The target is an endonuclease from Certrevirus.

Target sequence: MNPDDLLPTVTAIVGYDIYPHYLVTKGKLLPGGKVKTDCGTYAADSILRILPESDYEQYEATRRKVSSEYREKERQLRVDILKQNGVNFLPVK

Starting nanobody, numbered sequentially along the chain: QVQLQESGGGLVQAGGSLRLSCAASGSSSRIGSAGWYRQAPGKQREFVAISMPYYTLYAGSVKGRFTISRDNAKNTVYLQMNSLEPEDTAVYYCNVVIGGKEYWGQGTQVTVSA

Structure prediction before any mutation:
């Protein structure tokens, strides 16, 4: 029996303090507030939120939507700044 | 040197209540993460409850019956156990993080008789 089988599985939101990217992951909640995943163990101070395991799909779907919207806005901003500085793009059909 | 003093265990009848305490001494740093785990004879240690600065989580088997709390002035964490059942019989261990270091208590026996 794996000792981790008796630890709760949670949904964790993992991030850094100033960047809009975050991860939504599932893992075992270890003593000390760490979260152990297949990809490694996240320290307690990198975890922004602990949620029930069942919340994973909802929050991951939200993360994907936010990431997609952010990347599109970033792309458009780059285009706008380049045009403002005299770089003209060829039309895309 | 950090020392943990656990107390509040004992023998209680089913339906009764106990409050466990885990007091930290020997450090000026406050408790960051605090949790309770338990181990029944012949079983693996299992999660009971954890309190972090911004979230609290309970094992499903104790949710609604147990409450973890803390008193920062006393650097003490508590586990209020209500509606105790014989299946709650175990040695209860506190686990705390102080100054970035993790400490375990020595355990306190809780026995719930039918």
């Amino acid at each position: 029996m794996n000792p981790d089988d008796l630890l709760p599985t949670v949904t964790a939101i993992v991030g850094y303090d100033i960047y809009p990217h975050y991860l939504v992951t599932k893992g075992k909640l270890l003593p000390g507030g760490k979260v152990k995943t297949d990809c490694g163990t996240y320290a307690a101070d990198s975890i922004l939120r602990i949620l029930p395991e069942s919340d994973y799909e909802q929050y991951e779907a939200t993360r994907r939507k936010v990431s997609s919207e952010y990347r599109e806005k970033e792309r458009q901003l780059r285009v706008d700044i380049l045009k403002q500085n005299g770089v003209n793009f060829l039309p895309v059909k | 040197q950090v020392q943990l003093q656990e107390s509040g265990g004992g023998l209680v009848q089913a339906g009764g209540s106990l409050r466990l305490s885990c007091a930290a001494s020997g450090s000026s740093s406050r408790i960051g993460s605090a949790g309770w785990y338990r181990q029944a004879p012949g079983k693996q240690r299992e999660f009971v409850a954890i309190s972090m600065p911004y979230y609290t989580l309970y094992a499903g088997s104790v949710k609604g019956r147990f409450t973890i709390s803390r008193d920062n002035a006393k650097n003490t964490v508590y586990l209020q156990m209500n509606s105790l059942e014989p299946e709650d019989t175990a040695v209860y261990y506190c686990n705390v993080v102080i100054g970035g270091k993790e400490y375990w208590g020595q355990g306190t026996q809780v026995t719930v008789s039918a």

All structures and outcomes described here are model predictions, and none comes from an experiment.

## Step 1: M52Y

The starting nanobody is the first baseline, the design against which a change is judged. Its CDR2 residue M52 rests against target G33. With M52Y, the predicted association of this binder with the target seems to deteriorate. The model finds no reliable binding pose. A rigid ring may be harder to accommodate than flexible methionine, at least among the starting design's other side chains.

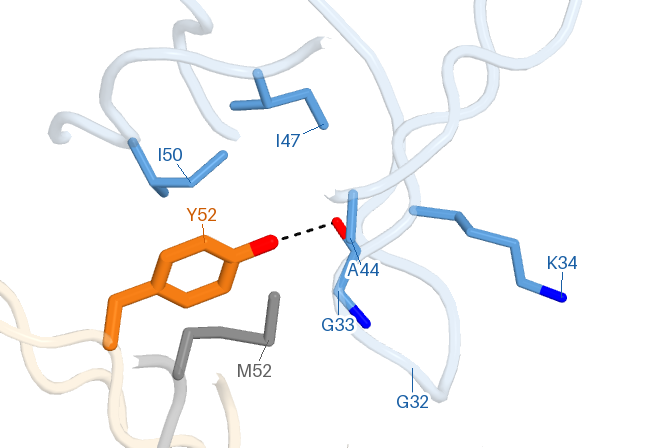
M52Y near target G33, A44, I47 and I50, with the old side chain in gray, the new one in orange and target residues in blue. The close-ups each come from a single predicted structure, whose polar contacts are dashed; some don't hold up in repeat predictions, and the text doesn't count them.

## Step 2: Y55F

Binder Y55, also in CDR2, lies against target I50, and Y55F removes its hydroxyl. The mutant's predicted target binding is preserved. F55 keeps the contact with target I50 and adds L51, which suggests that the ring matters more than the hydroxyl on this nonpolar surface. The baseline keeps Y55.

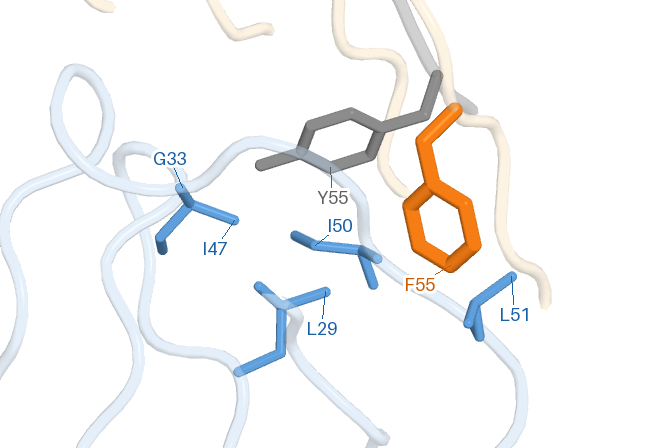
Y55F beside target L29, I50 and L51.

## Step 3: S33K

In CDR1, the small binder residue S33 sits against target G32. Swapped into the baseline, S33K impairs modelled binding to the target. No dependable pose emerges. Target G32 belongs to a loop, P31–G32–G33, whose glycines offer only backbone, so a long, charged lysine may find neither room nor a partner there.

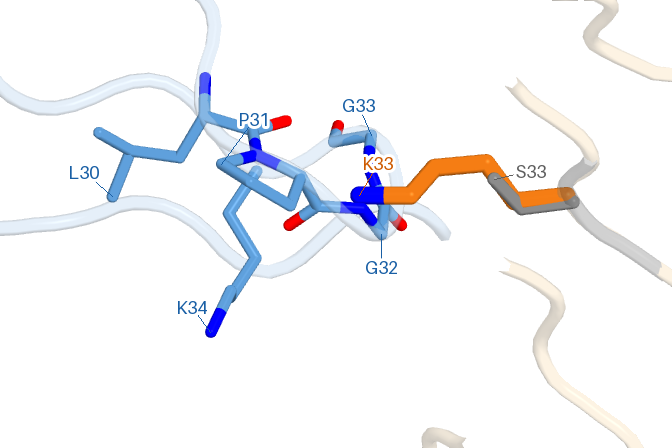
S33K laid onto the baseline pose, next to target P31, G32, G33 and K34.

## Step 4: V97T

Binder V97 in CDR3 also meets target G32. With V97T, the predicted association seems to hold. Threonine has nearly the shape of valine, with a hydroxyl in place of a methyl, and it only grazes target G32. This contact probably contributes little. V97 stays in the baseline.

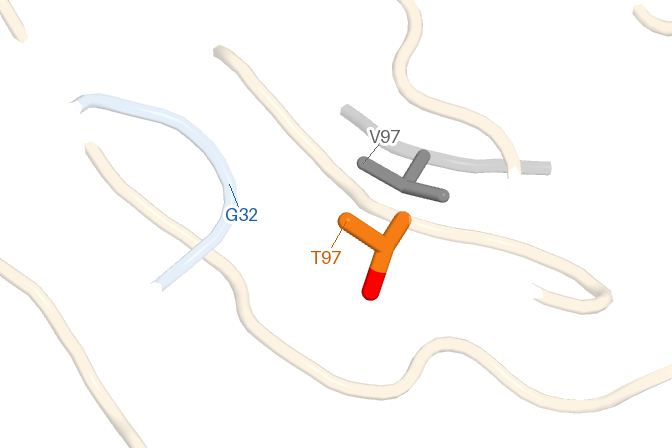
V97T next to target G32.

## Step 5: S33D

S33D places a short acidic side chain where the binder's serine touches target G32. Predicted target binding is diminished in this mutant, and the model cannot settle on a pose. Both a positive and a negative residue have now fared poorly here. A likely explanation is the cost of stripping water from a charge pressed against the target loop.

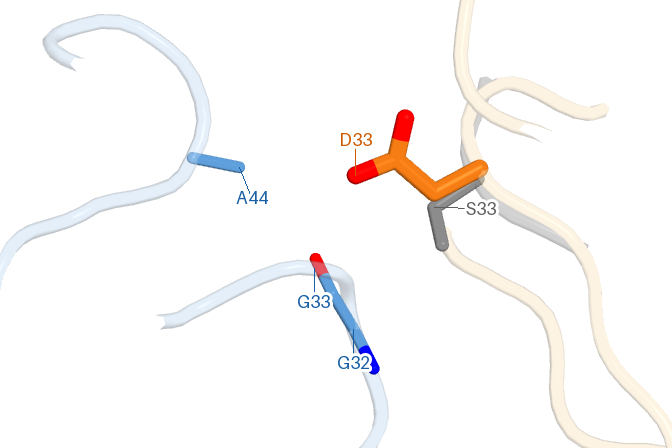
S33D laid onto the baseline pose, near target G32, G33 and A44.

## Step 6: E102D

Binder E102 in CDR3 leans on target P31 and forms a salt bridge with target K34. Introduced into the baseline, E102D weakens predicted binding. The binder's placement becomes uncertain. Aspartate keeps the charge but is a methylene shorter, so it may lack the reach to cover the proline or approach the lysine. The baseline is unchanged.

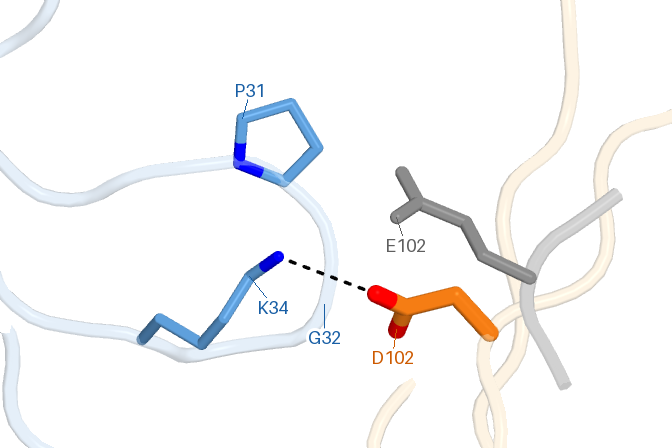
E102D with target P31, G32 and K34.

## Step 7: N95H

Binder N95, at the base of CDR3, makes a hydrogen bond to the backbone of target G32. With N95H, the modelled association seems to deteriorate, and no convincing pose remains. Histidine can form hydrogen bonds too, but a bond to backbone demands precise distance and angle, which the larger ring may be unable to match. N95 is retained.

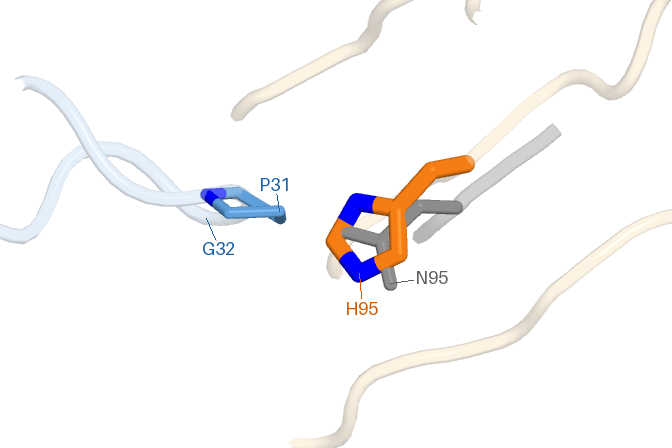
N95H beside target P31 and G32.

## Step 8: S33V

S33V replaces the binder's serine at target G32 with a small, branched, nonpolar residue. The mutant's predicted target binding is enhanced. V33 touches the same glycine, so the gain does not come from a new partner. Valine probably covers the loop more snugly, without the burden of burying a charge that lysine and aspartate would carry. S33V joins the baseline.

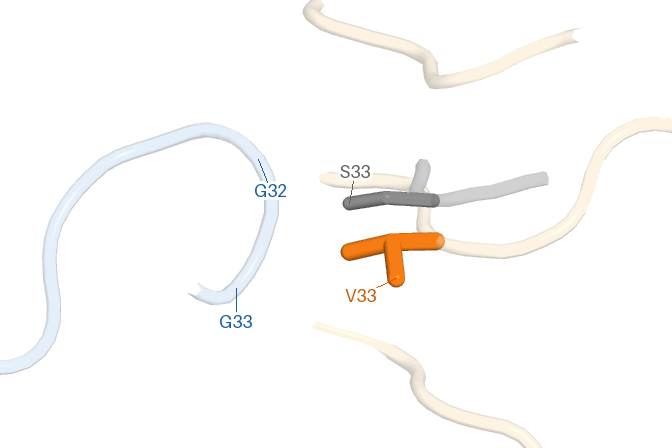
S33V against target G32 and G33.

## Step 9: V97L

V97L lengthens the binder's CDR3 side chain that contacts target G32. Swapped into the baseline, the change does not appreciably alter predicted binding. L97 makes only glancing contact with target G32 and A44. Together with the threonine result, this suggests a tolerant position where modest differences in size or polarity count for little. The baseline keeps valine.

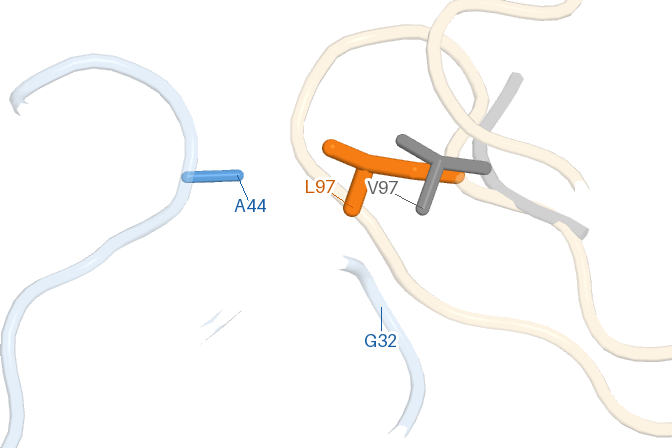
V97L near target G32 and A44.

## Step 10: I50L

Binder I50 in CDR2 packs against L29, a strand residue of the target. With I50L, the predicted association seems to deteriorate.

L50 touches target L29 and G33, but the whole binder shifts. Binder F47 gains contact with target L29, and binder Y55 with target R49. Meanwhile, binder E46 loses target L6, binder M52 loses target I50, and binder L57 loses target P8. Moving the side chain's branch point seems enough to unsettle packing some distance away. The change is dropped.

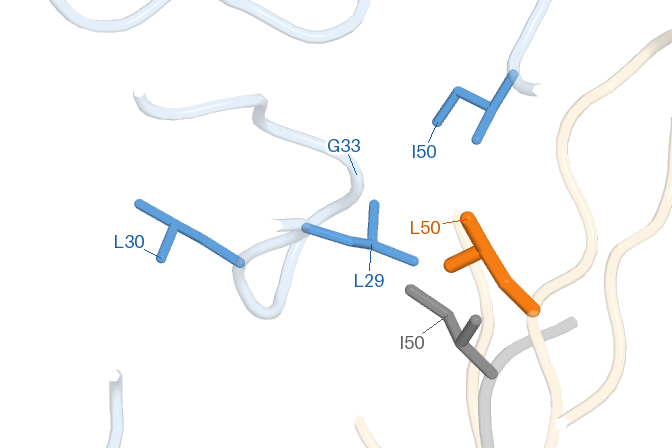
I50L among target L29, L30, G33 and I50.

## Step 11: E102W

E102W puts a large aromatic ring in place of the binder glutamate that contacts target P31 and K34. Predicted target binding is sharply diminished, and the model offers no trustworthy pose. Tryptophan often stacks well on proline, but here it may crowd the loop, and it also removes the negative charge near the target lysine. Since aspartate fares poorly too, glutamate's length and flexibility look important. E102 stays.

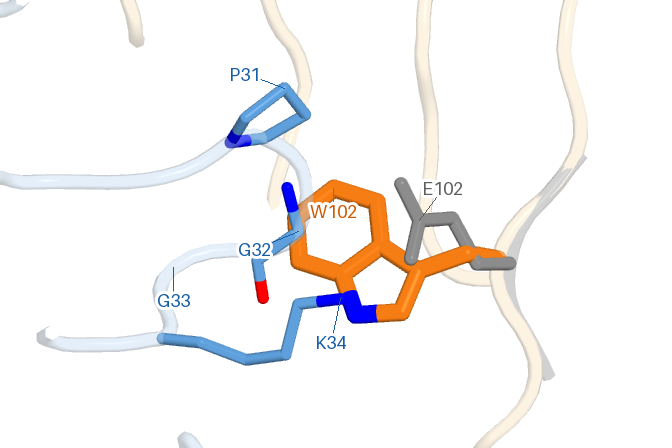
E102W laid onto the baseline pose, beside target P31, G32, G33 and K34.

## Step 12: M52R

In the current baseline, binder M52 lies against target I50. Swapped in, M52R impairs predicted binding to the target. R52 forms a hydrogen bond to the backbone of target A44 but gives up the contact with target I50. Binder F47 picks up target L29, binder L57 trades target P8 for P52, and binder E46 loses target L6. The new bond apparently cannot pay for a charge on a largely nonpolar patch and the rearranged packing. The baseline keeps M52.

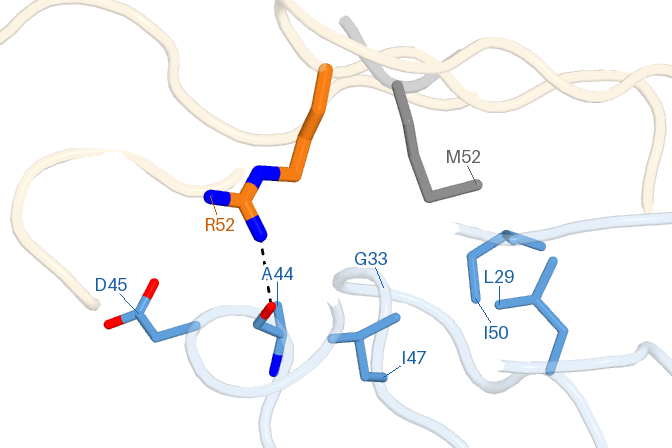
M52R near target A44, D45, I47 and I50.

## Step 13: L57K

Binder L57 in CDR2 rests on target P8. With L57K, the modelled association seems to deteriorate, and the pose can no longer be assigned with confidence. The nearby target residues P8, V10 and L29 are all nonpolar, so lysine's charged tip probably has nothing to pair with. The change is not carried forward.

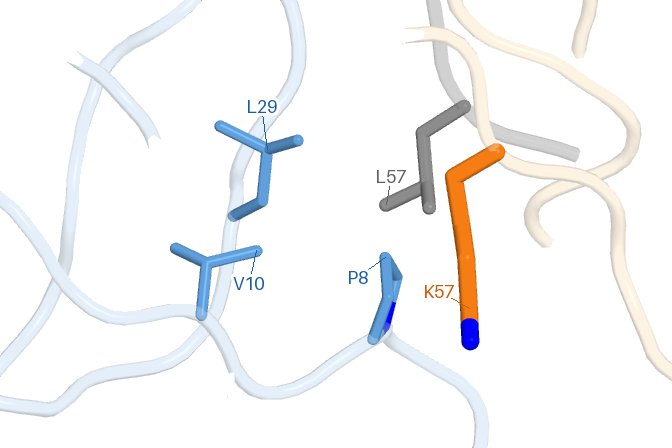
L57K facing target P8, V10 and L29.

## Step 14: Y55H + L57Y + N95G

In the baseline, binder Y55 contacts target I50 and L51, and binder L57 contacts target P8. Binder N95 touches target P31 and bonds to the backbone of target G32. For the Y55H + L57Y + N95G mutant, predicted target binding is greatly diminished.

No reliable pose is found. Glycine cannot make the asparagine's side-chain hydrogen bond, and histidine is a more polar partner for the target's isoleucine and leucine. Either could matter, but this step alone cannot assign blame to any of the changes. The baseline stays as it is.

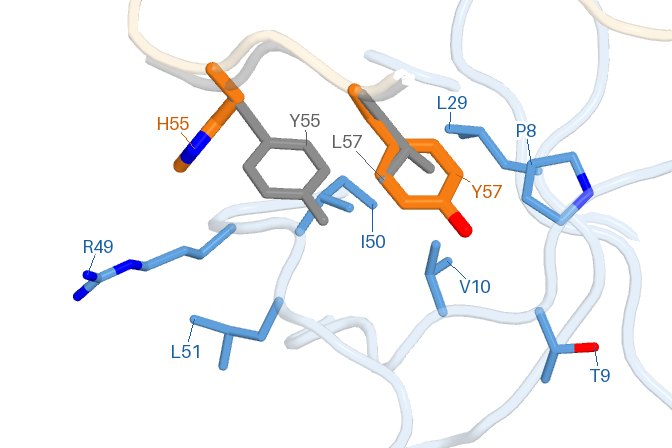
Y55H and L57Y laid onto the baseline pose, near target P8, V10, R49, I50 and L51.

## Step 15: I50T

I50T makes the binder residue on target L29 smaller and more polar while keeping its branch point. Placed in the baseline, the change impairs predicted binding. T50 still reaches target L29, and new contacts appear between binder Y54 and target R49 and between binder E102 and target G32. Threonine presumably covers the leucine less well. Taken with I50L, this suggests that both the shape and the nonpolar bulk of isoleucine matter, and it is retained.

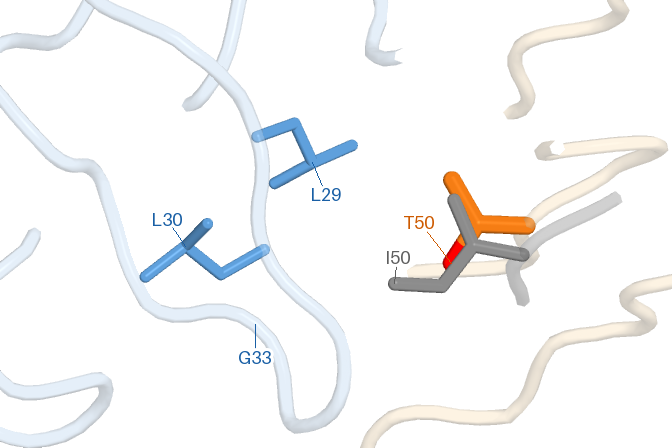
I50T with target L29, L30 and G33.

## Step 16: L57Y

L57Y, now on its own, replaces the binder leucine that rests on target P8. With this change, the predicted association seems to improve greatly.

Y57 leaves P8 and spreads across target V10, I50, L51 and P52. In the binder's framework, Q44 gains a hydrogen bond to the backbone of target D4, and R45 packs against target D5 and forms a salt bridge with it. Binder M52 loses target I50, and the salt bridge from binder E102 to target K34 disappears, so that bridge looks dispensable in this arrangement.

The broad ring probably fills a nonpolar patch that leucine could not span, and it may seat the framework better against the target's N-terminal segment. The loss in step 14 therefore likely came from Y55H, N95G or the combination. L57Y joins S33V in the baseline.

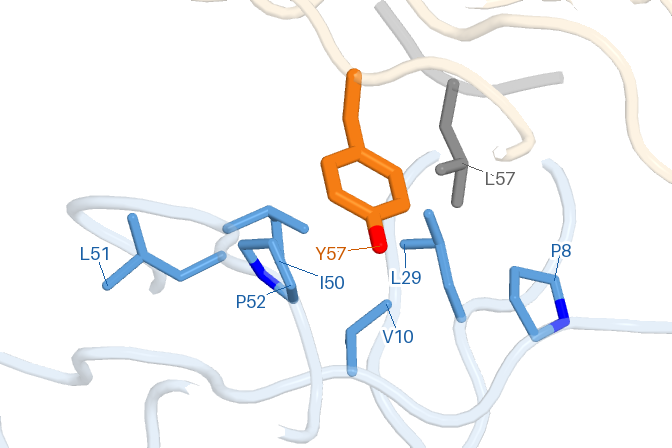
L57Y against target V10, I50, L51 and P52, with P8 nearby.

## Step 17: G32F

The binder's own G32, in CDR1, has no consistent contact with the target. In the G32F mutant, predicted target binding is preserved. F32 reaches A44 and D45 in a target helix, but the added contact brings no clear benefit. A ring partly exposed to water and next to an aspartate may gain little from burial. The baseline keeps glycine.

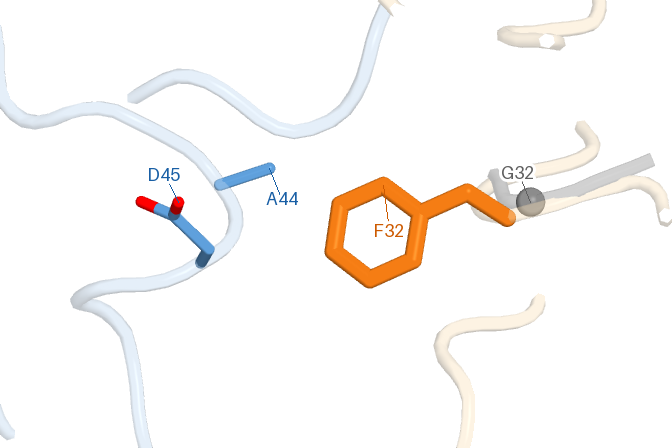
Binder G32F beside target A44 and D45.

## Step 18: I50L

Binder I50 still packs against target L29, now in a baseline that carries Y57. Swapped into this design, I50L impairs predicted binding. L50 touches target L29 and G33, and binder Y57 gains target L29, while binder M52 loses target G33. Leucine may be displacing the methionine from the target loop. The preference for isoleucine holds in both backgrounds, and the change is dropped.

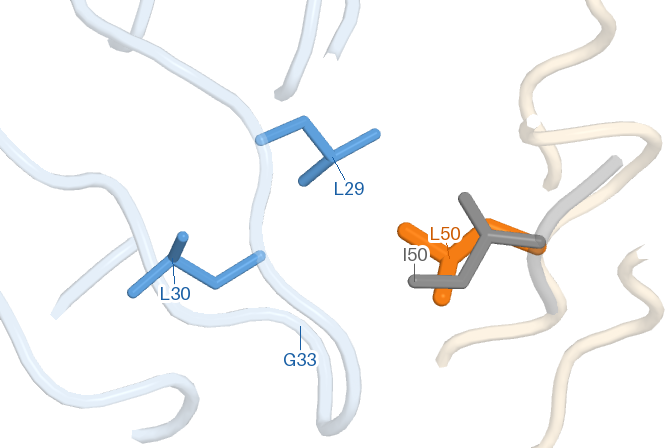
I50L in the Y57 baseline, next to target L29, L30 and G33.

## Step 19: G32F + M52Y + Y55F

In the baseline, binder G32 has no steady partner, binder M52 touches target G33 and A44, and binder Y55 lies along target L48, R49 and I50. With G32F + M52Y + Y55F, the predicted association seems to improve.

F32 contacts target A44 and D45, and F55 keeps the partners that tyrosine had. Y52 makes a hydrogen bond to the backbone of target G33 and packs against target G33, A44, I47 and I50, combining a polar anchor with broad nonpolar contact.

Those contacts make Y52 a tempting explanation, but no variant isolates it in this baseline. Singly, G32F and Y55F were about neutral, and M52Y was unfavorable in the starting design. The tyrosine may fit only alongside V33, Y57 or its companion changes, so the credit belongs to the set. All three are carried forward.

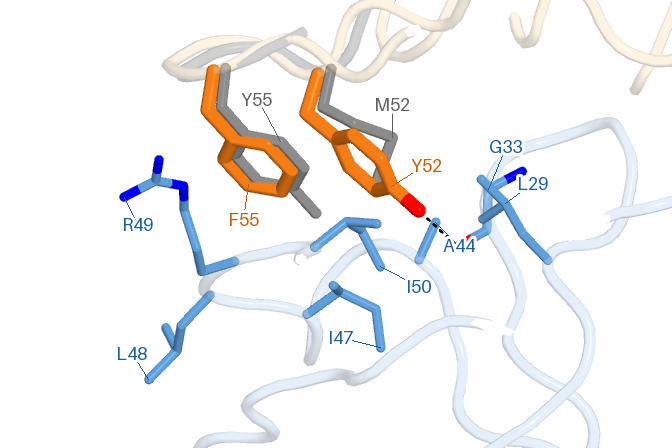
M52Y and Y55F near target G33, A44, I47, L48, R49 and I50.

## What the target favors

The best design carries G32F + S33V + M52Y + Y55F + L57Y. It has a confidently modelled interface and is predicted to bind far better than the starting nanobody.

Final sequence: QVQLQESGGGLVQAGGSLRLSCAASGSSSRIFVAGWYRQAPGKQREFVAISYPYFTYYAGSVKGRFTISRDNAKNTVYLQMNSLEPEDTAVYYCNVVIGGKEYWGQGTQVTVSA

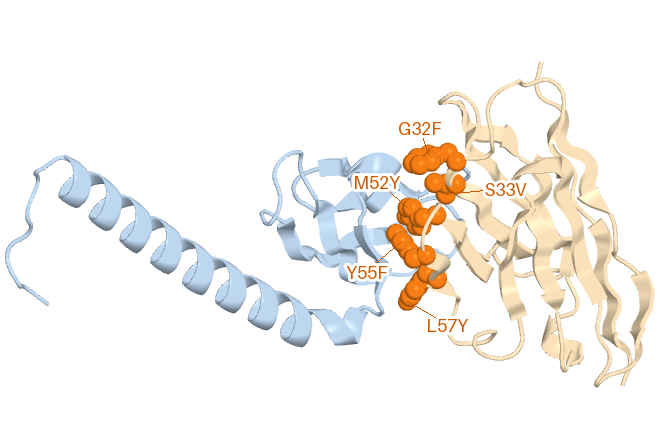
The final complex, with the target in pale blue, the binder in pale orange and the side chains that differ from the start as orange spheres.

The predictions favor aromatic CDR2 residues over the target's nonpolar surface at V10 and I47 to P52. Tyrosine at binder position 57 gives the largest gain from a single change. Position 55 accepts tyrosine or phenylalanine, while tyrosine at 52 is favored only in the context of the other final changes. Binder position 50 prefers isoleucine against target L29, over both leucine and threonine.

Around the target's P31–G32–G33 loop, the predictions favor a close fit: a small nonpolar valine at binder position 33, asparagine at 95 to bond to the backbone, and glutamate at 102 alongside the proline. Binder positions 32 and 97 appear more forgiving.

The framework also carries part of the modelled interface, although no step varies these contacts directly. Binder Y37 and W104 flank target P31, and binder Q44 to F47 hold target D4 to P8. That stretch includes the salt bridge from binder R45 to target D5 and backbone hydrogen bonds to target L6.

The changes to avoid, according to the predictions, are a charge of either sign at binder position 33, a positive charge at 52 or 57, histidine at 95, and a shorter or much bulkier residue at 102.